The starting design is an 82-residue minibinder with a helix and several strands, and it has no reliably predicted way of sitting on its target, an unannotated protein (or one domain of it) from the Terrabacteria group. Every structure and outcome here is computed, and nothing rests on a binding measurement.

Target: MTIHAGADNDWSVTVTQGAKRPTKAQPVSPEAVGRAVRELGDVTARDAVEAVISHAREEAARRVAELSRQLDEARTTLAALEQDV

Starting design: SNKTLTATTRLELIAYDPDDPDKYERYYLGDFERTGPASKKFKMLIALLALAILMAKANALAAEKGIKKWSAEADIDFKENN

Folding the sequences together gives this model.
């Protein structure tokens, strides 16, 4: 069983049976990973998993803020165009 | 019956040469072993644990070495104990 993951916190799983037959990649939520670590009671891995999830959460929050700014700018542009019509 | 499984996981990072798509290097990230009930649920939990550890170690090594184009693999072997 082989799990493949990509750069930039691309949380997906491709399962390879035997030597080289990958399945379709499926996304995995960081929250599901955190629940699994807690259910196993794996203290050694817990801090590392929480750090990865915390970092991913912070990156998502920054992206949401940036997209919100871009959306507000687009709405202002649209409103200006509608006034000229 | 109280059967258990031992899951042995090996982790690697594959660093791709940004200027040569046919060149890559493999970096050993470590391994770990866990034992638990012989069930599909335990196998699923180990897969998610391996993914979490893989991502944490791969991101750390990639940042340390300045690797920009990479992928990572966790190879999990399950053996039933009796």
């Amino acid at each position: 069983m082989t799990i493949h993951a990509g750069a930039d916190n691309d949380w997906s799983v491709t399962v390879t049976q035997g030597a080289k037959r990958p399945t379709k990649a499926q996304p995995v939520s960081p929250e599901a990973v955190g629940r699994a670590v807690r259910e196993l009671g794996d203290v050694t891995a817990r801090d590392a998993v929480e750090a990865v999830i915390s970092h991913a959460r912070e990156e998502a929050a920054r992206r949401v803020a940036e997209l919100s700014r871009q959306l507000d700018e687009a709405r202002t542009t649209l409103a200006a165009l509608e006034q000229d019509v | 019956s109280n059967k258990t499984l031992t899951a042995t996981t090996r982790l690697e990072l594959i660093a791709y040469d940004p200027d040569d798509p046919d060149k890559y290097e493999r970096y050993y990230l470590g391994d770990f072993e866990r034992t638990g009930p012989a069930s599909k649920k335990f196998k699923m939990l180990i897969a998610l644990l391996a993914l979490a550890i893989l991502m944490a170690k791969a991101n750390a090594l990639a940042a340390e070495k300045g690797i920009k184009k990479w992928s990572a693999e966790a190879d999990i072997d399950f053996k039933e104990n009796n």

## Design 1: W70E

Introducing W70E into the binder lowers its predicted affinity for the target. A large aromatic side chain on the binder's third strand becomes a smaller, negatively charged one. Neither version docks convincingly, so no contacts explain the difference. The starting sequence remains the working design.

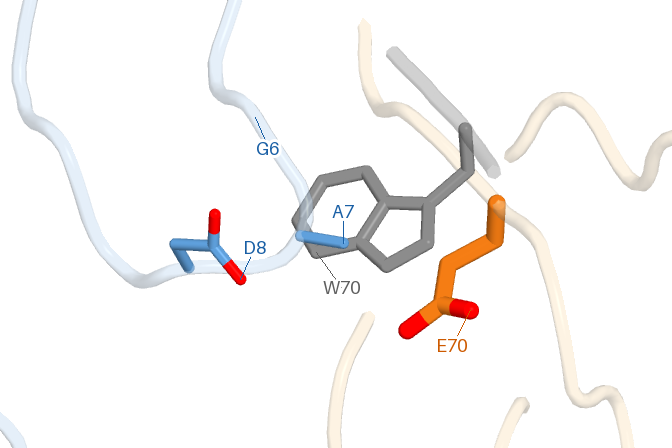
W70E near target Gly6, Ala7 and Asp8, with the old side chain gray, the new one orange and target residues blue. Here and below, any dashes link polar atoms that lie close in one sampled model; some don't hold up in repeat predictions, and the text doesn't count them.

## Design 2: I53T

The I53T variant is predicted to bind more weakly than the working design. Threonine keeps isoleucine's branched shape at this position in the binder's helix, but is smaller and more polar. Lost hydrophobic surface could matter, though with both placements uncertain this is only a guess.

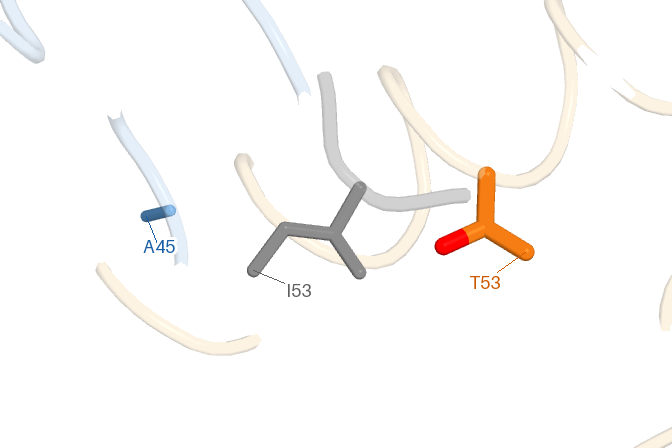
I53T beside target Ala45.

## Design 3: K41W

Putting K41W into the binder decreases its computed affinity. The helix gives up a flexible, positively charged lysine for a bulky, neutral ring system. Again there is no dependable complex to interpret, and Lys41 stays.

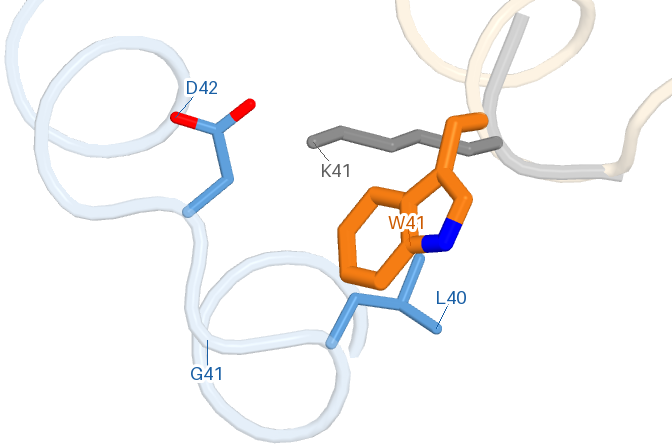
K41W near target Leu40, Gly41 and Asp42, with the old binder laid onto the new pose.

## Design 4: A47I+L51Y

In predicted binding, A47I+L51Y far outperforms the working design, and a well-defined complex appears. Both mutations lie in the binder's helix, about a turn apart. Ile47 rests against target Met1 and Ile3. Tyr51 nestles among target Ala5, Trp11, Val13 and Val28, and hydrogen-bonds to the backbone of Trp11.

Isoleucine offers more hydrophobic surface than alanine, while tyrosine combines a broad ring with a hydroxyl that leucine lacks. Both plausibly help fix the binder in place, but their contributions cannot be separated. The pair is carried forward as the new working design.

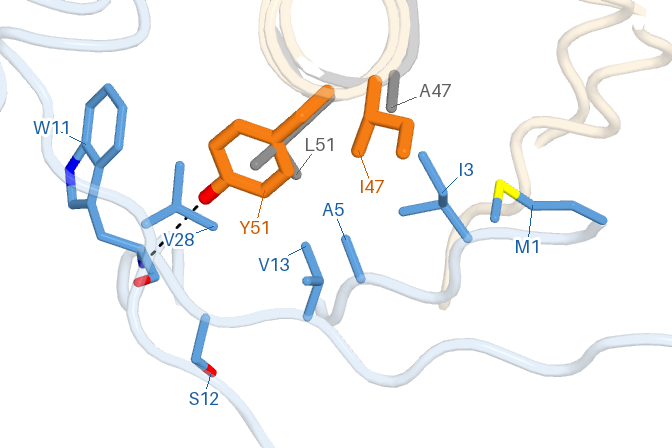
A47I+L51Y with target Met1, Ile3, Ala5, Trp11, Val13 and Val28.

## Design 5: Y51L+I76V

Against the working design, Y51L+I76V loses heavily on predicted affinity, and the binder's placement becomes uncertain again. Restoring leucine removes Tyr51's ring and its hydrogen bond to target Trp11. On the third strand, binder Ile76 pairs its backbone with target Met1 and leans on Ile3, which the shorter valine may reach less well. The tyrosine is a tempting explanation, but either mutation could be responsible.

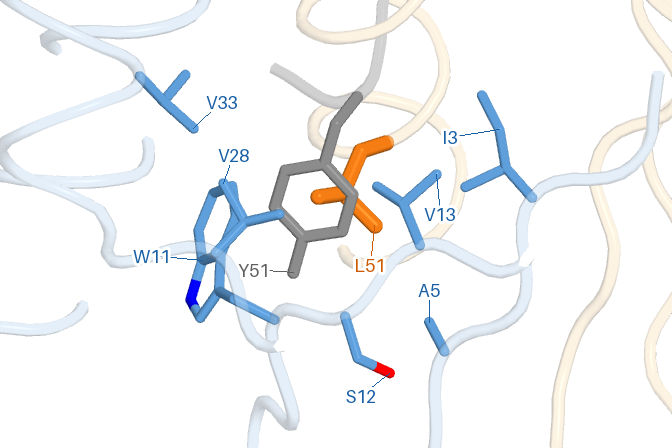
Y51L, from Y51L+I76V, among target Ile3, Ala5, Trp11, Val13, Val28 and Val33.

## Design 6: K41R

K41R is favorable for modelled binding. Binder Lys41 forms a salt bridge with target Glu39, and arginine keeps it. Arginine's flat, charged tip can meet a carboxylate with more hydrogen bonds, which may explain the gain, although the contact partner is unchanged. Arg41 joins the working design.

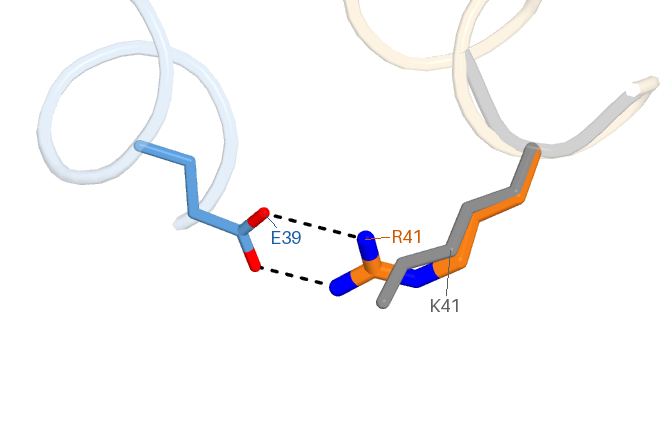
K41R with target Glu39.

## Design 7: F78G

Introducing F78G sharply lowers predicted affinity and leaves the binder without a settled position. Phe78, on the third strand, only grazes target Met1, so its direct contact hardly accounts for so large an effect. Glycine removes the side chain and loosens the backbone, perhaps unsettling the strand or the binder's own core.

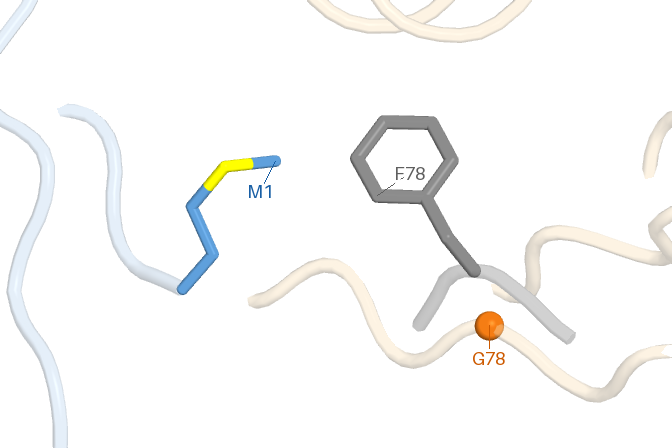
F78G beside target Met1.

## Design 8: E73Y

The E73Y variant is expected to be a weaker binder than the working design. Glu73, also on the third strand, lies against target Thr2 and His4 and hydrogen-bonds to the histidine. Tyrosine keeps only the Thr2 contact, and elsewhere binder Arg34 loses its salt bridge with target Asp42. The bulkier ring seems a poor substitute for a carboxylate that suits His4.

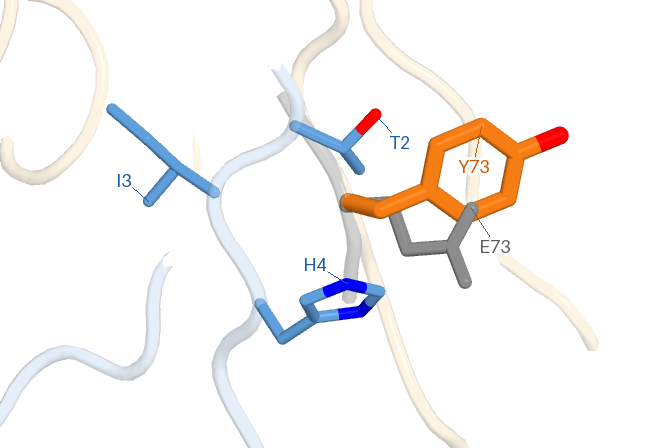
E73Y with target Thr2, Ile3 and His4.

## Design 9: L45S+L49F

Adding L45S+L49F greatly decreases computed affinity, and no trustworthy docking remains. In the working design, these helix leucines cover a hydrophobic patch: Leu45 meets target Ala36 and Leu40, while Leu49 meets Val37 and Leu40. Serine may leave part of the patch bare, and phenylalanine may crowd it. The pair does not reveal which matters more.

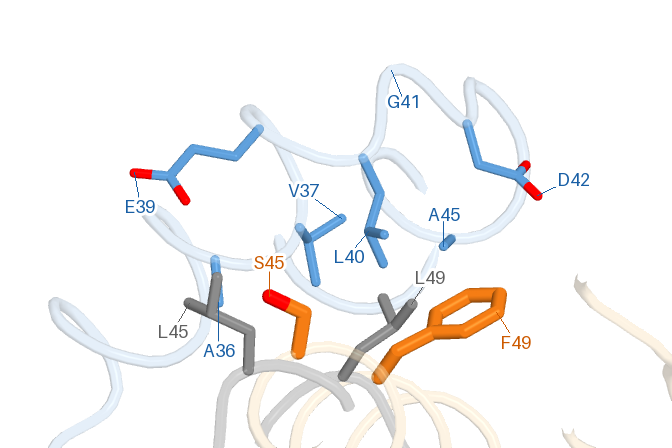
L45S+L49F with target Ala36, Val37, Glu39, Leu40 and Ala45.

## Design 10: L45M

The L45M variant's predicted binding roughly parallels that of the working design. Methionine preserves leucine's contacts with target Ala36 and Leu40 and also reaches Glu39. The position apparently accepts another hydrophobic side chain of similar size, but the extra contact brings no clear benefit. Leu45 is retained.

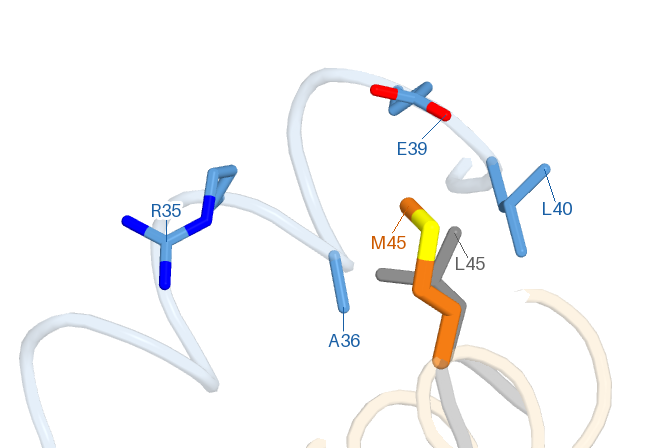
L45M with target Arg35, Ala36, Glu39 and Leu40.

## Design 11: W70Q

Against the working design, W70Q loses by a wide margin on modelled affinity, with no clear binding position. Binder Trp70 lies over target Gly6 and Ala7, whose small size lets a flat ring approach the backbone. Glutamine offers much less surface. Since glutamate also fares worse here in the starting design, losing the ring is a likelier common cause than charge.

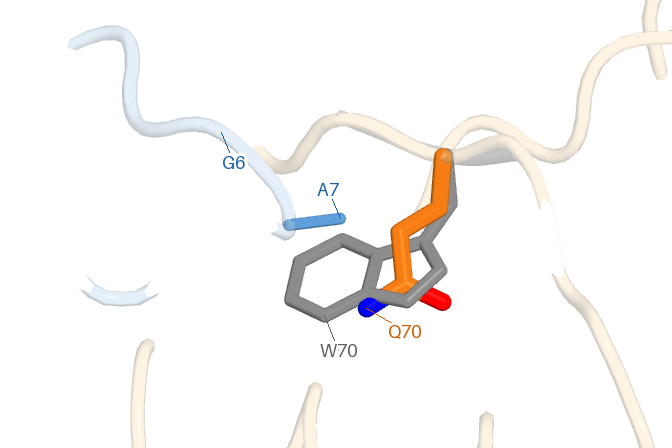
W70Q near target Gly6 and Ala7, with the variant laid onto the earlier design's pose.

## Design 12: L49I

L49I has a favorable effect on predicted binding. Isoleucine keeps leucine's contacts with target Val37 and Leu40 and adds Ala36 and Ala45. The two side chains are the same size, so branching closer to the backbone seems to suit this patch.

The interface also shifts. Binder Ile53 gains target Thr44 and Ala48, and binder Asn59 reaches His55. Meanwhile binder Arg34 loses a hydrogen bond to the backbone of target Leu40, binder Ile46 leaves that leucine, and binder Ala52 draws away from target Val49. The gain may reflect this overall reseating. The working design now includes Ile49.

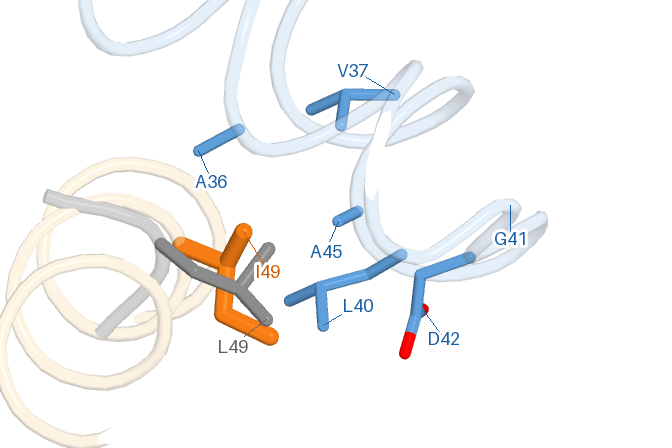
L49I with target Ala36, Val37, Leu40 and Ala45.

## Design 13: A72Y

Introducing A72Y into the binder lowers its expected affinity steeply, and the complex is no longer well defined. Binder Ala72 makes a backbone hydrogen bond with target Ala5, part of the pairing between the two proteins' strands. Tyrosine has the same backbone groups, so the likely trouble is its bulk, which may hold the strands apart.

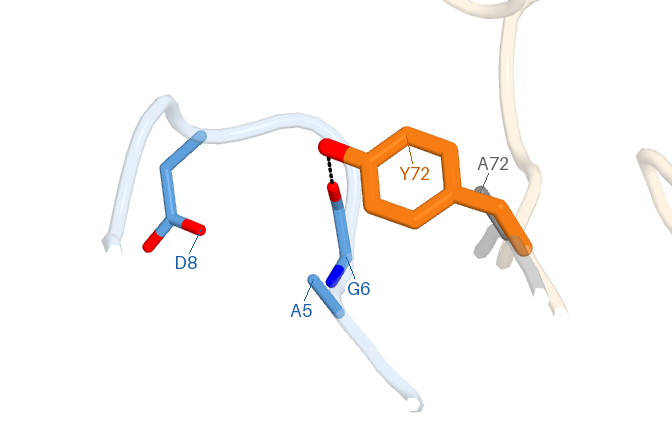
A72Y near target Ala5, Gly6 and Asp8.

## Design 14: E73R

The E73R variant is predicted to bind less strongly than the working design. Like tyrosine, arginine keeps the contact with target Thr2 but loses His4 and its hydrogen bond. Binder Trp70 picks up target Gly6, and binder Asp75 gains a hydrogen bond to Thr2, without making up the difference. Two unlike replacements sharing one loss suggest that Glu73's link to His4 matters.

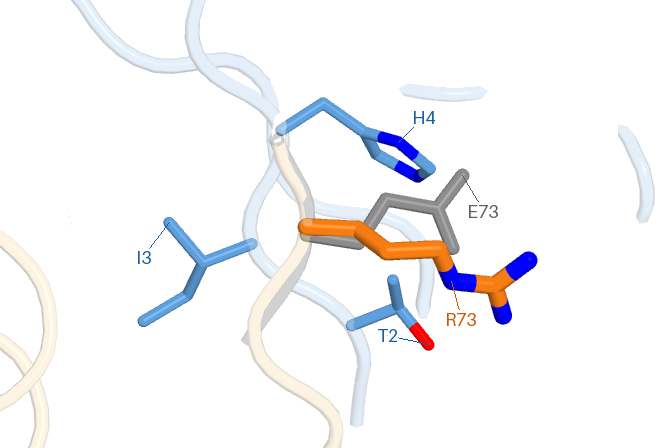
E73R with target Thr2, Ile3 and His4.

## Design 15: A52Q

Placing A52Q in the binder's helix decreases computed affinity greatly and makes the docking unreliable. Ala52 only brushes target Val33, Ala48, Val49 and Val52. Such light contact can look like spare room, but these neighbors are all hydrophobic. A longer, polar glutamine probably crowds them or buries its amide without a partner.

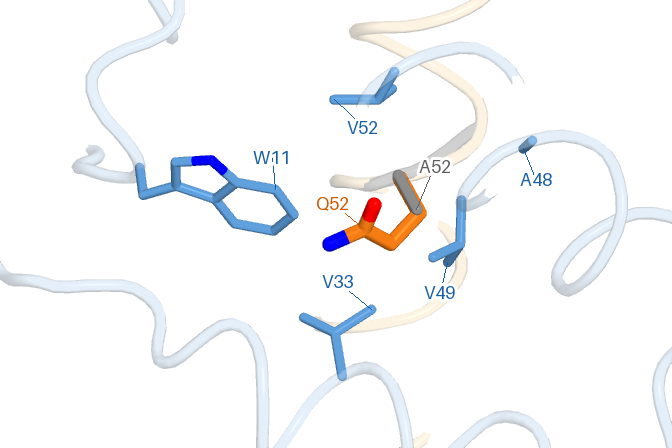
A52Q near target Trp11, Val33, Ala48, Val49 and Val52, with the variant laid onto the earlier design's pose.

## Design 16: I53L

The I53L variant's modelled binding falls far short of the working design's, and its placement is unresolved. Binder Ile53 fits against target Thr44, Ala45 and Ala48. Leucine is similarly hydrophobic but branches farther out, so shape probably matters. Threonine, branched like isoleucine, also fares worse in the starting design, suggesting a need for both the shape and the hydrophobic bulk.

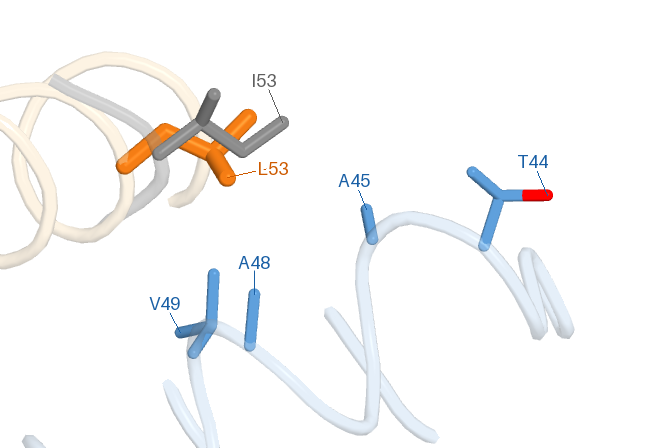
I53L with target Thr44, Ala45, Ala48 and Val49.

## The resulting binder

The best design overall is design 12, which carries K41R+A47I+L49I+L51Y. It is predicted to bind far better than the start, through a confidently modelled interface.

Final design: SNKTLTATTRLELIAYDPDDPDKYERYYLGDFERTGPASKRFKMLIILIAYAILMAKANALAAEKGIKKWSAEADIDFKENN

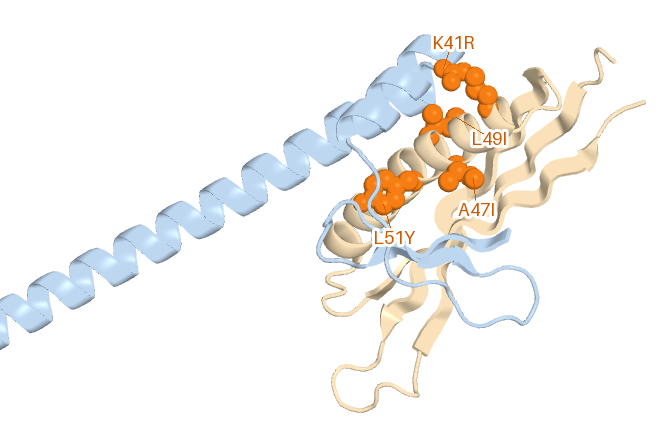
The whole final complex, with the target pale blue, the binder pale orange and side chains that differ from the start as orange spheres.

## What this target wants

The predictions favor a binder that pairs a strand with the target's first strand and lays a hydrophobic helix alongside. Binder Ala72, Ala74 and Ile76 make backbone hydrogen bonds with target Ala5, Ile3 and Met1. Along this strand, the models prefer tryptophan at 70, a small residue at 72, glutamate at 73 for target His4, and phenylalanine at 78.

On the binder's helix, they favor Ile47 and Tyr51 together, with the tyrosine reaching the backbone of target Trp11. Binder Phe42, Leu45, Leu48, Ile49 and Ile53 cover the target's helical surface. Methionine serves about as well at 45, while isoleucine beats leucine at both 49 and 53. Binder Arg41 and Arg34 add salt bridges to target Glu39 and Asp42, and binder Asn59 hydrogen-bonds to target Asn9.

The predictions argue against enlarging the binder's alanines at 52 and 72, stripping the rings from 70 and 78, or giving up Glu73's hydrogen bond. Even a residue that scarcely meets the target may be hard to replace.